# Reading a nanobody interface with a Propioniciclava protein

Target, a pyridoxamine 5'-phosphate oxidase family protein from Propioniciclava (possibly a single domain): MIPGYFVTIDADECLRLLGEGTIGRVAWVSSRGLQVLPVSYTLVGDAVVFTVAEGTILGELSRPTKVAFEVDDLDTQTATGWSVLAQGETTPFAGDKEALKSLPWVPGHQDIPIAVELSFLAGRSVSAESD

Starting binder, a nanobody (VHH) of 118 residues: QVQLQESGGGLVQAGGSLRLSCAASGTTISSARSGWYRQAPGKEREFVATILSTGLPLYADSVKGRFTISRDNAKNTVYLQMNSLKPEDTAVYYCAVLELTVSDKRYWGQGTQVTVSS

The two are predicted to dock like this:
Amino acid sequence: MIPGYFVTIDADECLRLLGEGTIGRVAWVSSRGLQVLPVSYTLVGDAVVFTVAEGTILGELSRPTKVAFEVDDLDTQTATGWSVLAQGETTPFAGDKEALKSLPWVPGHQDIPIAVELSFLAGRSVSAESD
Amino acid sequence: QVQLQESGGGLVQAGGSLRLSCAASGTTISSARSGWYRQAPGKEREFVATILSTGLPLYADSVKGRFTISRDNAKNTVYLQMNSLKPEDTAVYYCAVLELTVSDKRYWGQGTQVTVSS
């Protein structure tokens, strides 16, 4: 086994990576236990924004909820990559809906846009020692 | 027109403190992401600190615990309190403001010199 190592990513780089990502994972303590689910998202200003469907477990996030949000890009072939962890509380998205045009929409669903205002941000990169 | 005016730089002995100011006009910092970067001679510009539009401060590891970023929305001004200064903190410090609009425009000040003598 080749040893790997972690390098902390500066906050400015974490913000850049978060802004470039399109899919993340939201985690919270739900009514049915601890949940971790993938969502498509966009960064609007300093908030992570995604939509939830009423009547699903994700729909709970339409009420103020503390969440963790994680985005990564891990290459299993090289054992390298990075991850960014954000934390915050969900609120209704009150911004310009044009900013949400990149998010998936399914006709007939009651999709509710949710914003997570960041209260914590940190990142790490993972590298394998090559030599 | 967005203008950023830095002040507060100078010469200080190692272990000393300085407070940098960045007065902004033509943009509202309470709705922007504001920050400080620095560039030493012969080196790339590097991130120092940012304050998110929500007020969350974020720091480069090299300055955590020594530097504090803050802002005064009424004065439209961002501050960097630099304590326990070291010779390696010697650089030109630049204020940066990123307007969080559809185009995400970023603006830079002209820089202020900080020199820390050993």

The site on the target comprises helix residues A11, D12 and L15, strand residues T8, L43 and E117 to L121, and loop residues D10, G45 and D46. Numbering is sequential along each chain and follows no antibody scheme.

All structures and binding effects here are computed, and none is measured. Each round changes the binder and compares it with the running best, initially the starting design.

## CDR2 and neighbouring loops

Problem: Binder L52, in CDR2, rests against target L15, D46 and L118. Claim: the L52K variant and the running best are predicted to bind about equally. True or false?

Solution: False; predicted binding is far worse, and no reliable pose emerges. Lysine probably puts a charge where the two target leucines favor a nonpolar partner, despite the nearby aspartate.

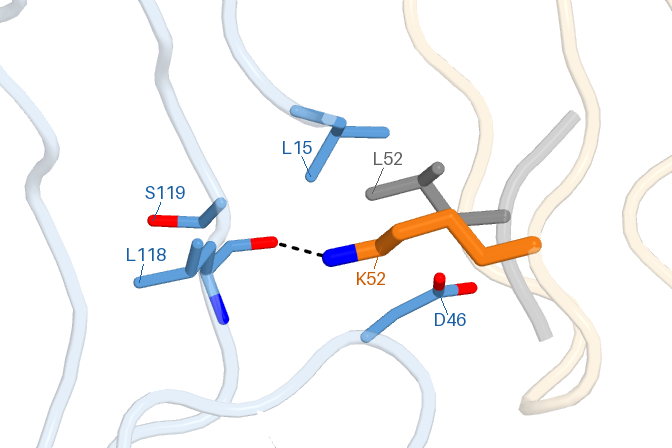
L52K near target L15, D46, L118 and S119, with the old side chain gray, the new one orange and target residues blue. Each close-up shows one of several predicted models, with close polar atoms joined by dashes; some don't hold up in repeat predictions, and the text doesn't count them.

Problem: Binder R106, in CDR3, only grazes target D12. Does R106K hurt predicted binding?

Solution: No, it is essentially unchanged, so the running best stays. K106 makes no lasting contact, suggesting that the arginine contributes little.

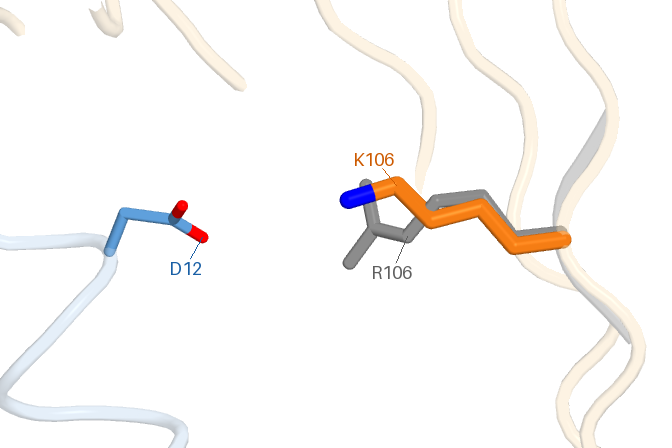
R106K beside target D12.

Problem: Binder L52 sits against target L15, D46 and L118. After L52F, is the binder predicted to attach better?

Solution: No, it attaches far less well in the model, with no dependable pose. Being hydrophobic is apparently not enough: a rigid ring may not fit this space.

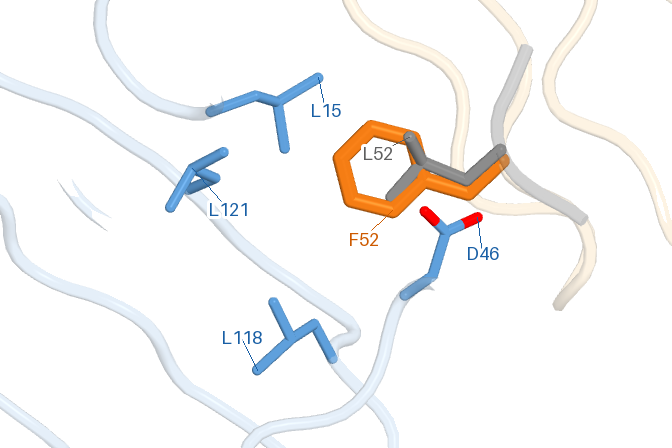
L52F with target L15, D46, L118 and L121.

Problem: Binder R33, in CDR1, lies against target L15 and forms a salt bridge with D46. Binder L52 touches the same pair and L118, while CDR2's L56 touches target L118 and S119. Claim: R33K, L52W and L56E together leave predicted binding about equal. True or false?

Solution: False; it is far worse, and the binder cannot be placed reliably. Tryptophan may crowd the site as phenylalanine seems to, but no single change can be blamed.

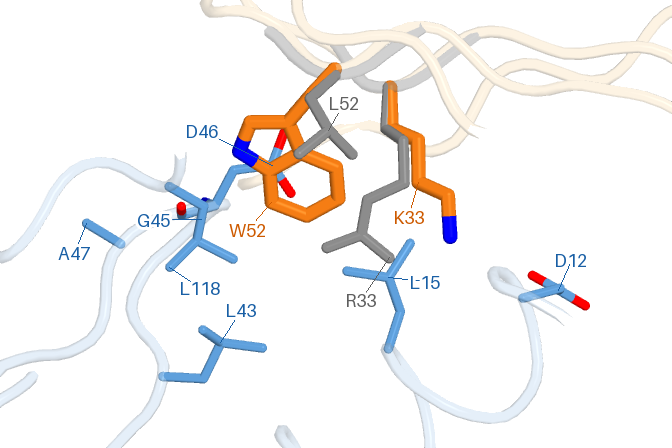
L52W and R33K laid onto the earlier pose, near target L15, D46 and L118.

Problem: Binder L56 leans on the target strand at L118 and S119. Does L56Y hurt predicted binding?

Solution: Yes, it does. Y56 keeps target S119 but trades L118 for F120, while binder T54 gains a hydrogen bond to the target's L118 backbone. These gains apparently fail to replace leucine's nonpolar fit against L118.

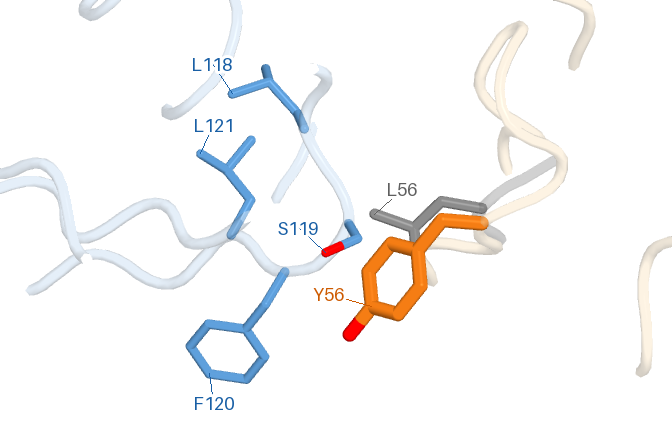
L56Y along target L118, S119, F120 and L121.

Problem: Binder L52 nestles among target L15, D46 and L118. Is the L52I variant predicted to attach better?

Solution: Yes, and it becomes the running best. I52 touches target L15 and D46 but not L118, and binder S53 gains a hydrogen bond to the target's G45 backbone. Isoleucine keeps leucine's size and nonpolar character but branches nearer the backbone, which may seat the loop better.

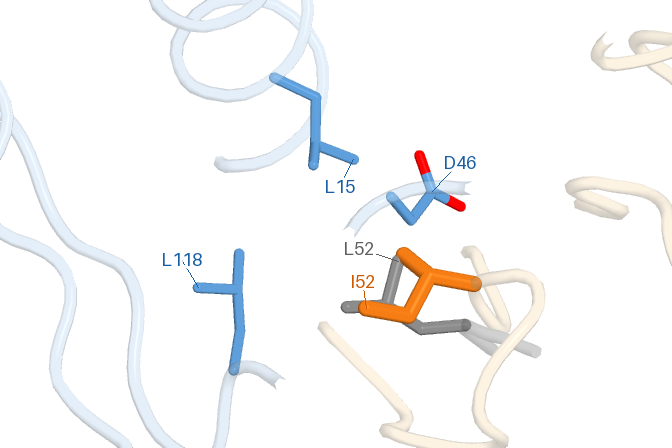
L52I among target L15, D46 and L118.

## CDR1, CDR3 and the edges of the site

Problem: Binder S31 in CDR1 and V102 in CDR3 have no steady target contacts, and R106 just brushes target D12. Claim: S31T, V102R and R106K together leave predicted binding about equal. True or false?

Solution: False; the variant is predicted to bind better, and all three changes carry forward. R102 grazes target E98, T31 and K106 make no steady contact, and binder L58 loses a contact with target L15. Added positive charge might suit this acidic target, but the contacts do not explain the gain or single out one change.

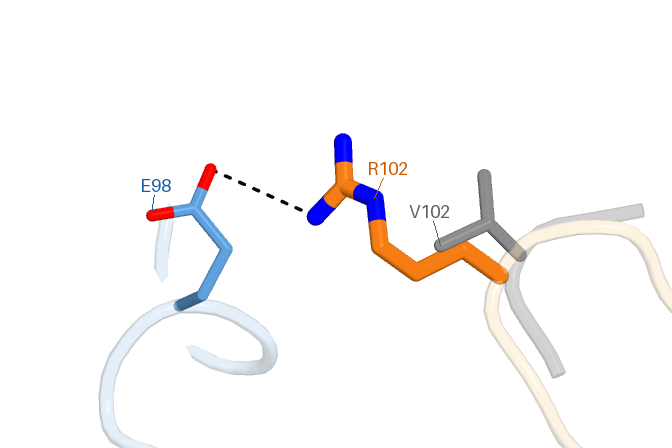
V102R near target E98.

Problem: Binder R33 contacts target L15 and D46, CDR2's L58 contacts target A11 and L121, and CDR3's L100 contacts target G45 and D46. Do R33K, L58Y and L100N together hurt predicted binding?

Solution: Yes, severely, and no trustworthy pose remains. R33K features in both this setback and the earlier triple change, so lysine may be a poor substitute for arginine, though it is never tested alone.

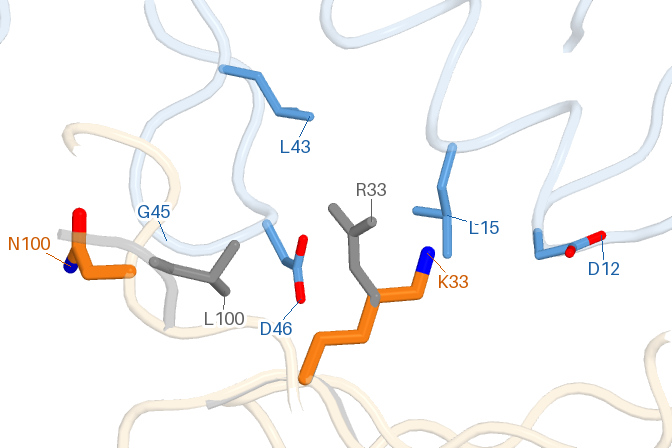
R33K and L100N laid onto the earlier pose, near target L15, G45 and D46.

Problem: Binder L100 covers the target loop at G45 and D46. After L100D, is the binder predicted to attach better?

Solution: No, it attaches less well in the model. D100 holds no steady contact, plausibly because it is shorter and its negative charge is repelled by target D46.

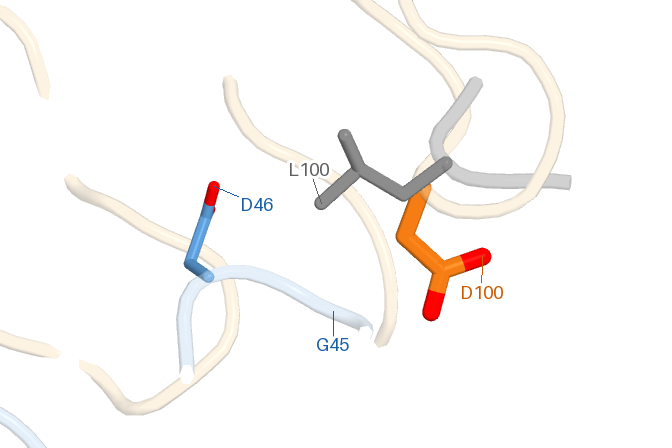
L100D beside target G45 and D46.

## CDR2 along the target strand

Problem: Binder T54, in CDR2, lightly touches target G45 and E117. Claim: the T54N variant and the running best are predicted to bind about equally. True or false?

Solution: False; predicted binding improves, making this the running best. N54 hydrogen-bonds to the target's L118 backbone, and binder I52 now packs against L118. Binder S53 loses its bond to target G45 and its packing against D46, though it still hydrogen-bonds to D46. Asparagine's amide probably reaches the strand more readily than threonine's hydroxyl.

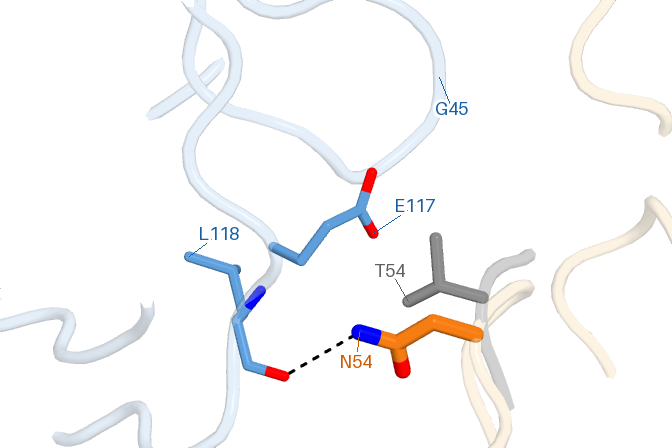
T54N with target G45, E117 and L118.

Problem: Binder L58 fits against target A11 and L121. Does L58F hurt predicted binding?

Solution: Yes, it does. F58 keeps both partners and adds target F120, but binder I52 and L56 lose contact with target L118, and framework Y37 stops packing against target D12. The larger ring seems to push the surfaces apart elsewhere.

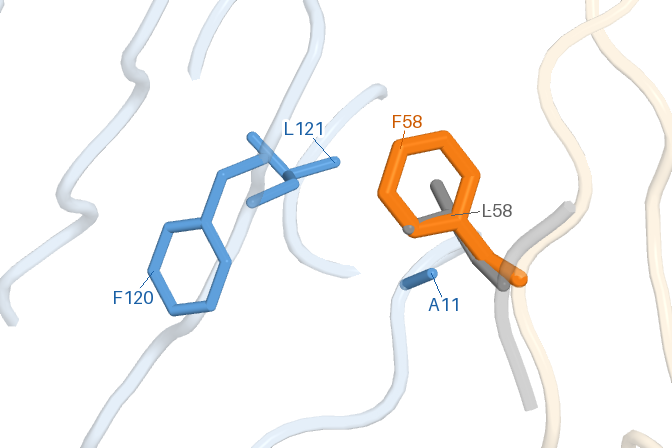
L58F with target A11, F120 and L121.

Problem: Binder I52 touches target L15, D46 and L118, N54 bonds to the target's L118 backbone, and R102 now has no steady contact. After I52L, N54T and R102V, is the binder predicted to attach better?

Solution: No, predicted binding is far worse. L52 touches the same three residues, T54 rests on target E117 without the backbone bond, and V102 makes no steady contact. The loss fits the earlier gains from I52 and N54, though each reversal's share is unknown.

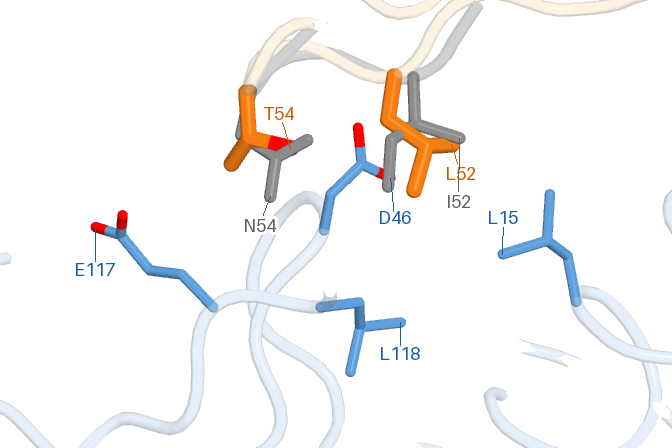
I52L and N54T near target L15, D46, E117 and L118.

## Around the target helix and D46

Problem: Binder R33 lies on target L15 and pairs with D46. Claim: R33E leaves predicted binding about equal. True or false?

Solution: False; it is far worse, with no credible pose. Reversing the charge likely turns a salt bridge into repulsion.

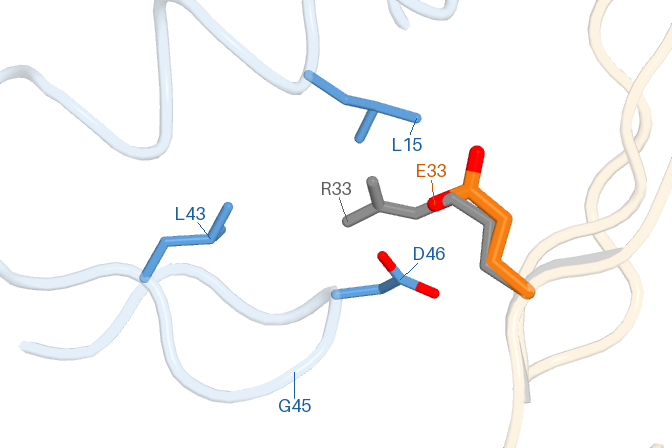
R33E laid onto the earlier pose, near target L15, L43, G45 and D46.

Problem: With binder R33 again touching target L15 and D46, does R33N hurt predicted binding?

Solution: Yes, greatly, and the pose is again uncertain. Even a neutral residue fares poorly, suggesting that the site needs arginine's charge, its reach across L15, or both.

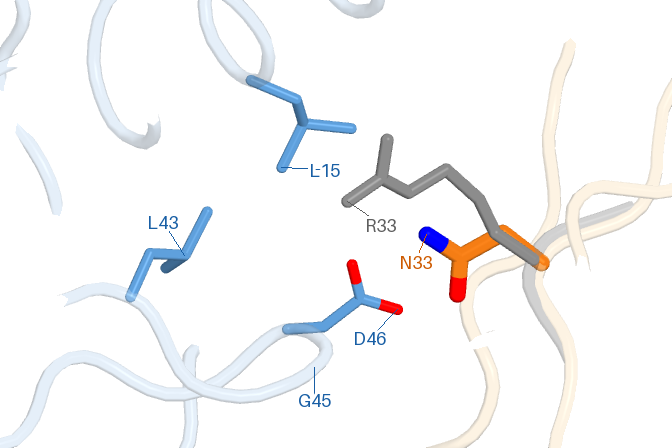
R33N laid onto the earlier pose, near target L15, L43, G45 and D46.

Problem: Binder L58 spans target A11 and L121. Is the L58A variant predicted to attach better?

Solution: No, predicted binding is worse. A58 only skims target A11, although binder L56 picks up target F120. With alanine seemingly too small and phenylalanine too large, leucine looks well sized.

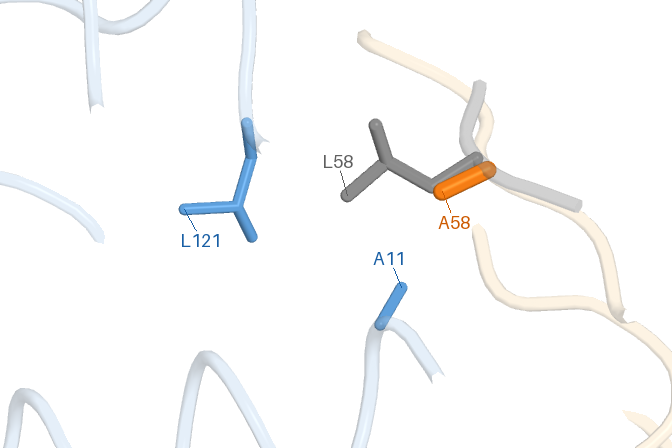
L58A with target A11 and L121.

Problem: Binder R33 contacts target L15 and D46, CDR2's S53 hydrogen-bonds to D46, and L100 rests on target G45. Claim: R33V, S53D and L100A together leave predicted binding about equal. True or false?

Solution: False; it is far worse, and no convincing pose is found. The changes remove the salt bridge, put an acid near target D46 and shrink the cover over G45, and any of these could contribute.

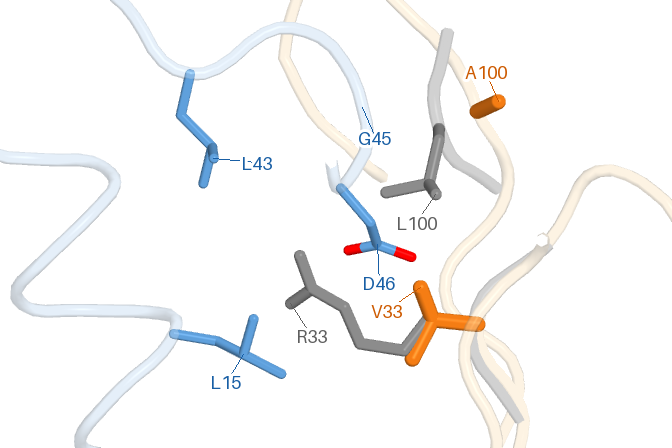
R33V and L100A laid onto the earlier pose, near target L15, L43, G45 and D46.

## The whole interface

The overall best carries S31T, L52I, T54N, V102R and R106K. It has a confidently modelled interface and is predicted to bind far better than the start.

Final binder: QVQLQESGGGLVQAGGSLRLSCAASGTTISTARSGWYRQAPGKEREFVATIISNGLPLYADSVKGRFTISRDNAKNTVYLQMNSLKPEDTAVYYCAVLELTRSDKKYWGQGTQVTVSS

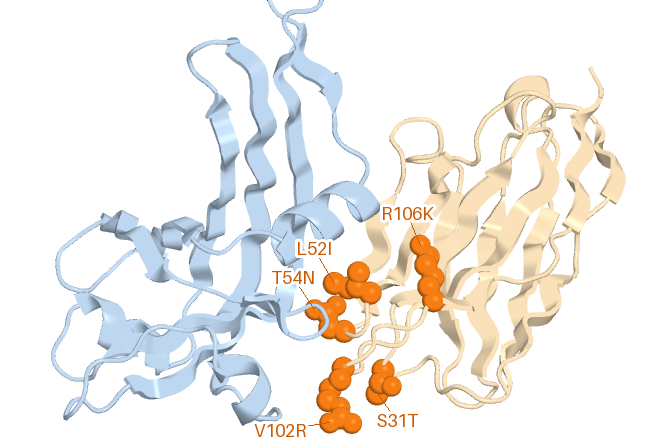
The final complex, with the target pale blue, the binder pale orange and side chains that differ from the start as orange spheres.

The predictions favor a binder that meets target D46 with a salt bridge from R33 and hydrogen bonds from S53. Beside them, position 52 does best with a compact, nonpolar isoleucine against target L15 and L118, and position 54 with an asparagine that bonds to the L118 backbone.

They also favor leucines at binder 56, 58 and 100, covering target L118 and S119, A11 and L121, and G45 respectively. Framework Y37 and F47 meet the target's D10 to D12 stretch but are never varied, and peripheral T31, R102 and K106 are supported only as a group.

The computed results argue against replacing binder R33, against aromatic rings at 52, 56 or 58, and against lysine at 52, alanine at 58 or acids facing target D46. On this target, side chains that fit closely appear to matter more than side chains that reach additional residues.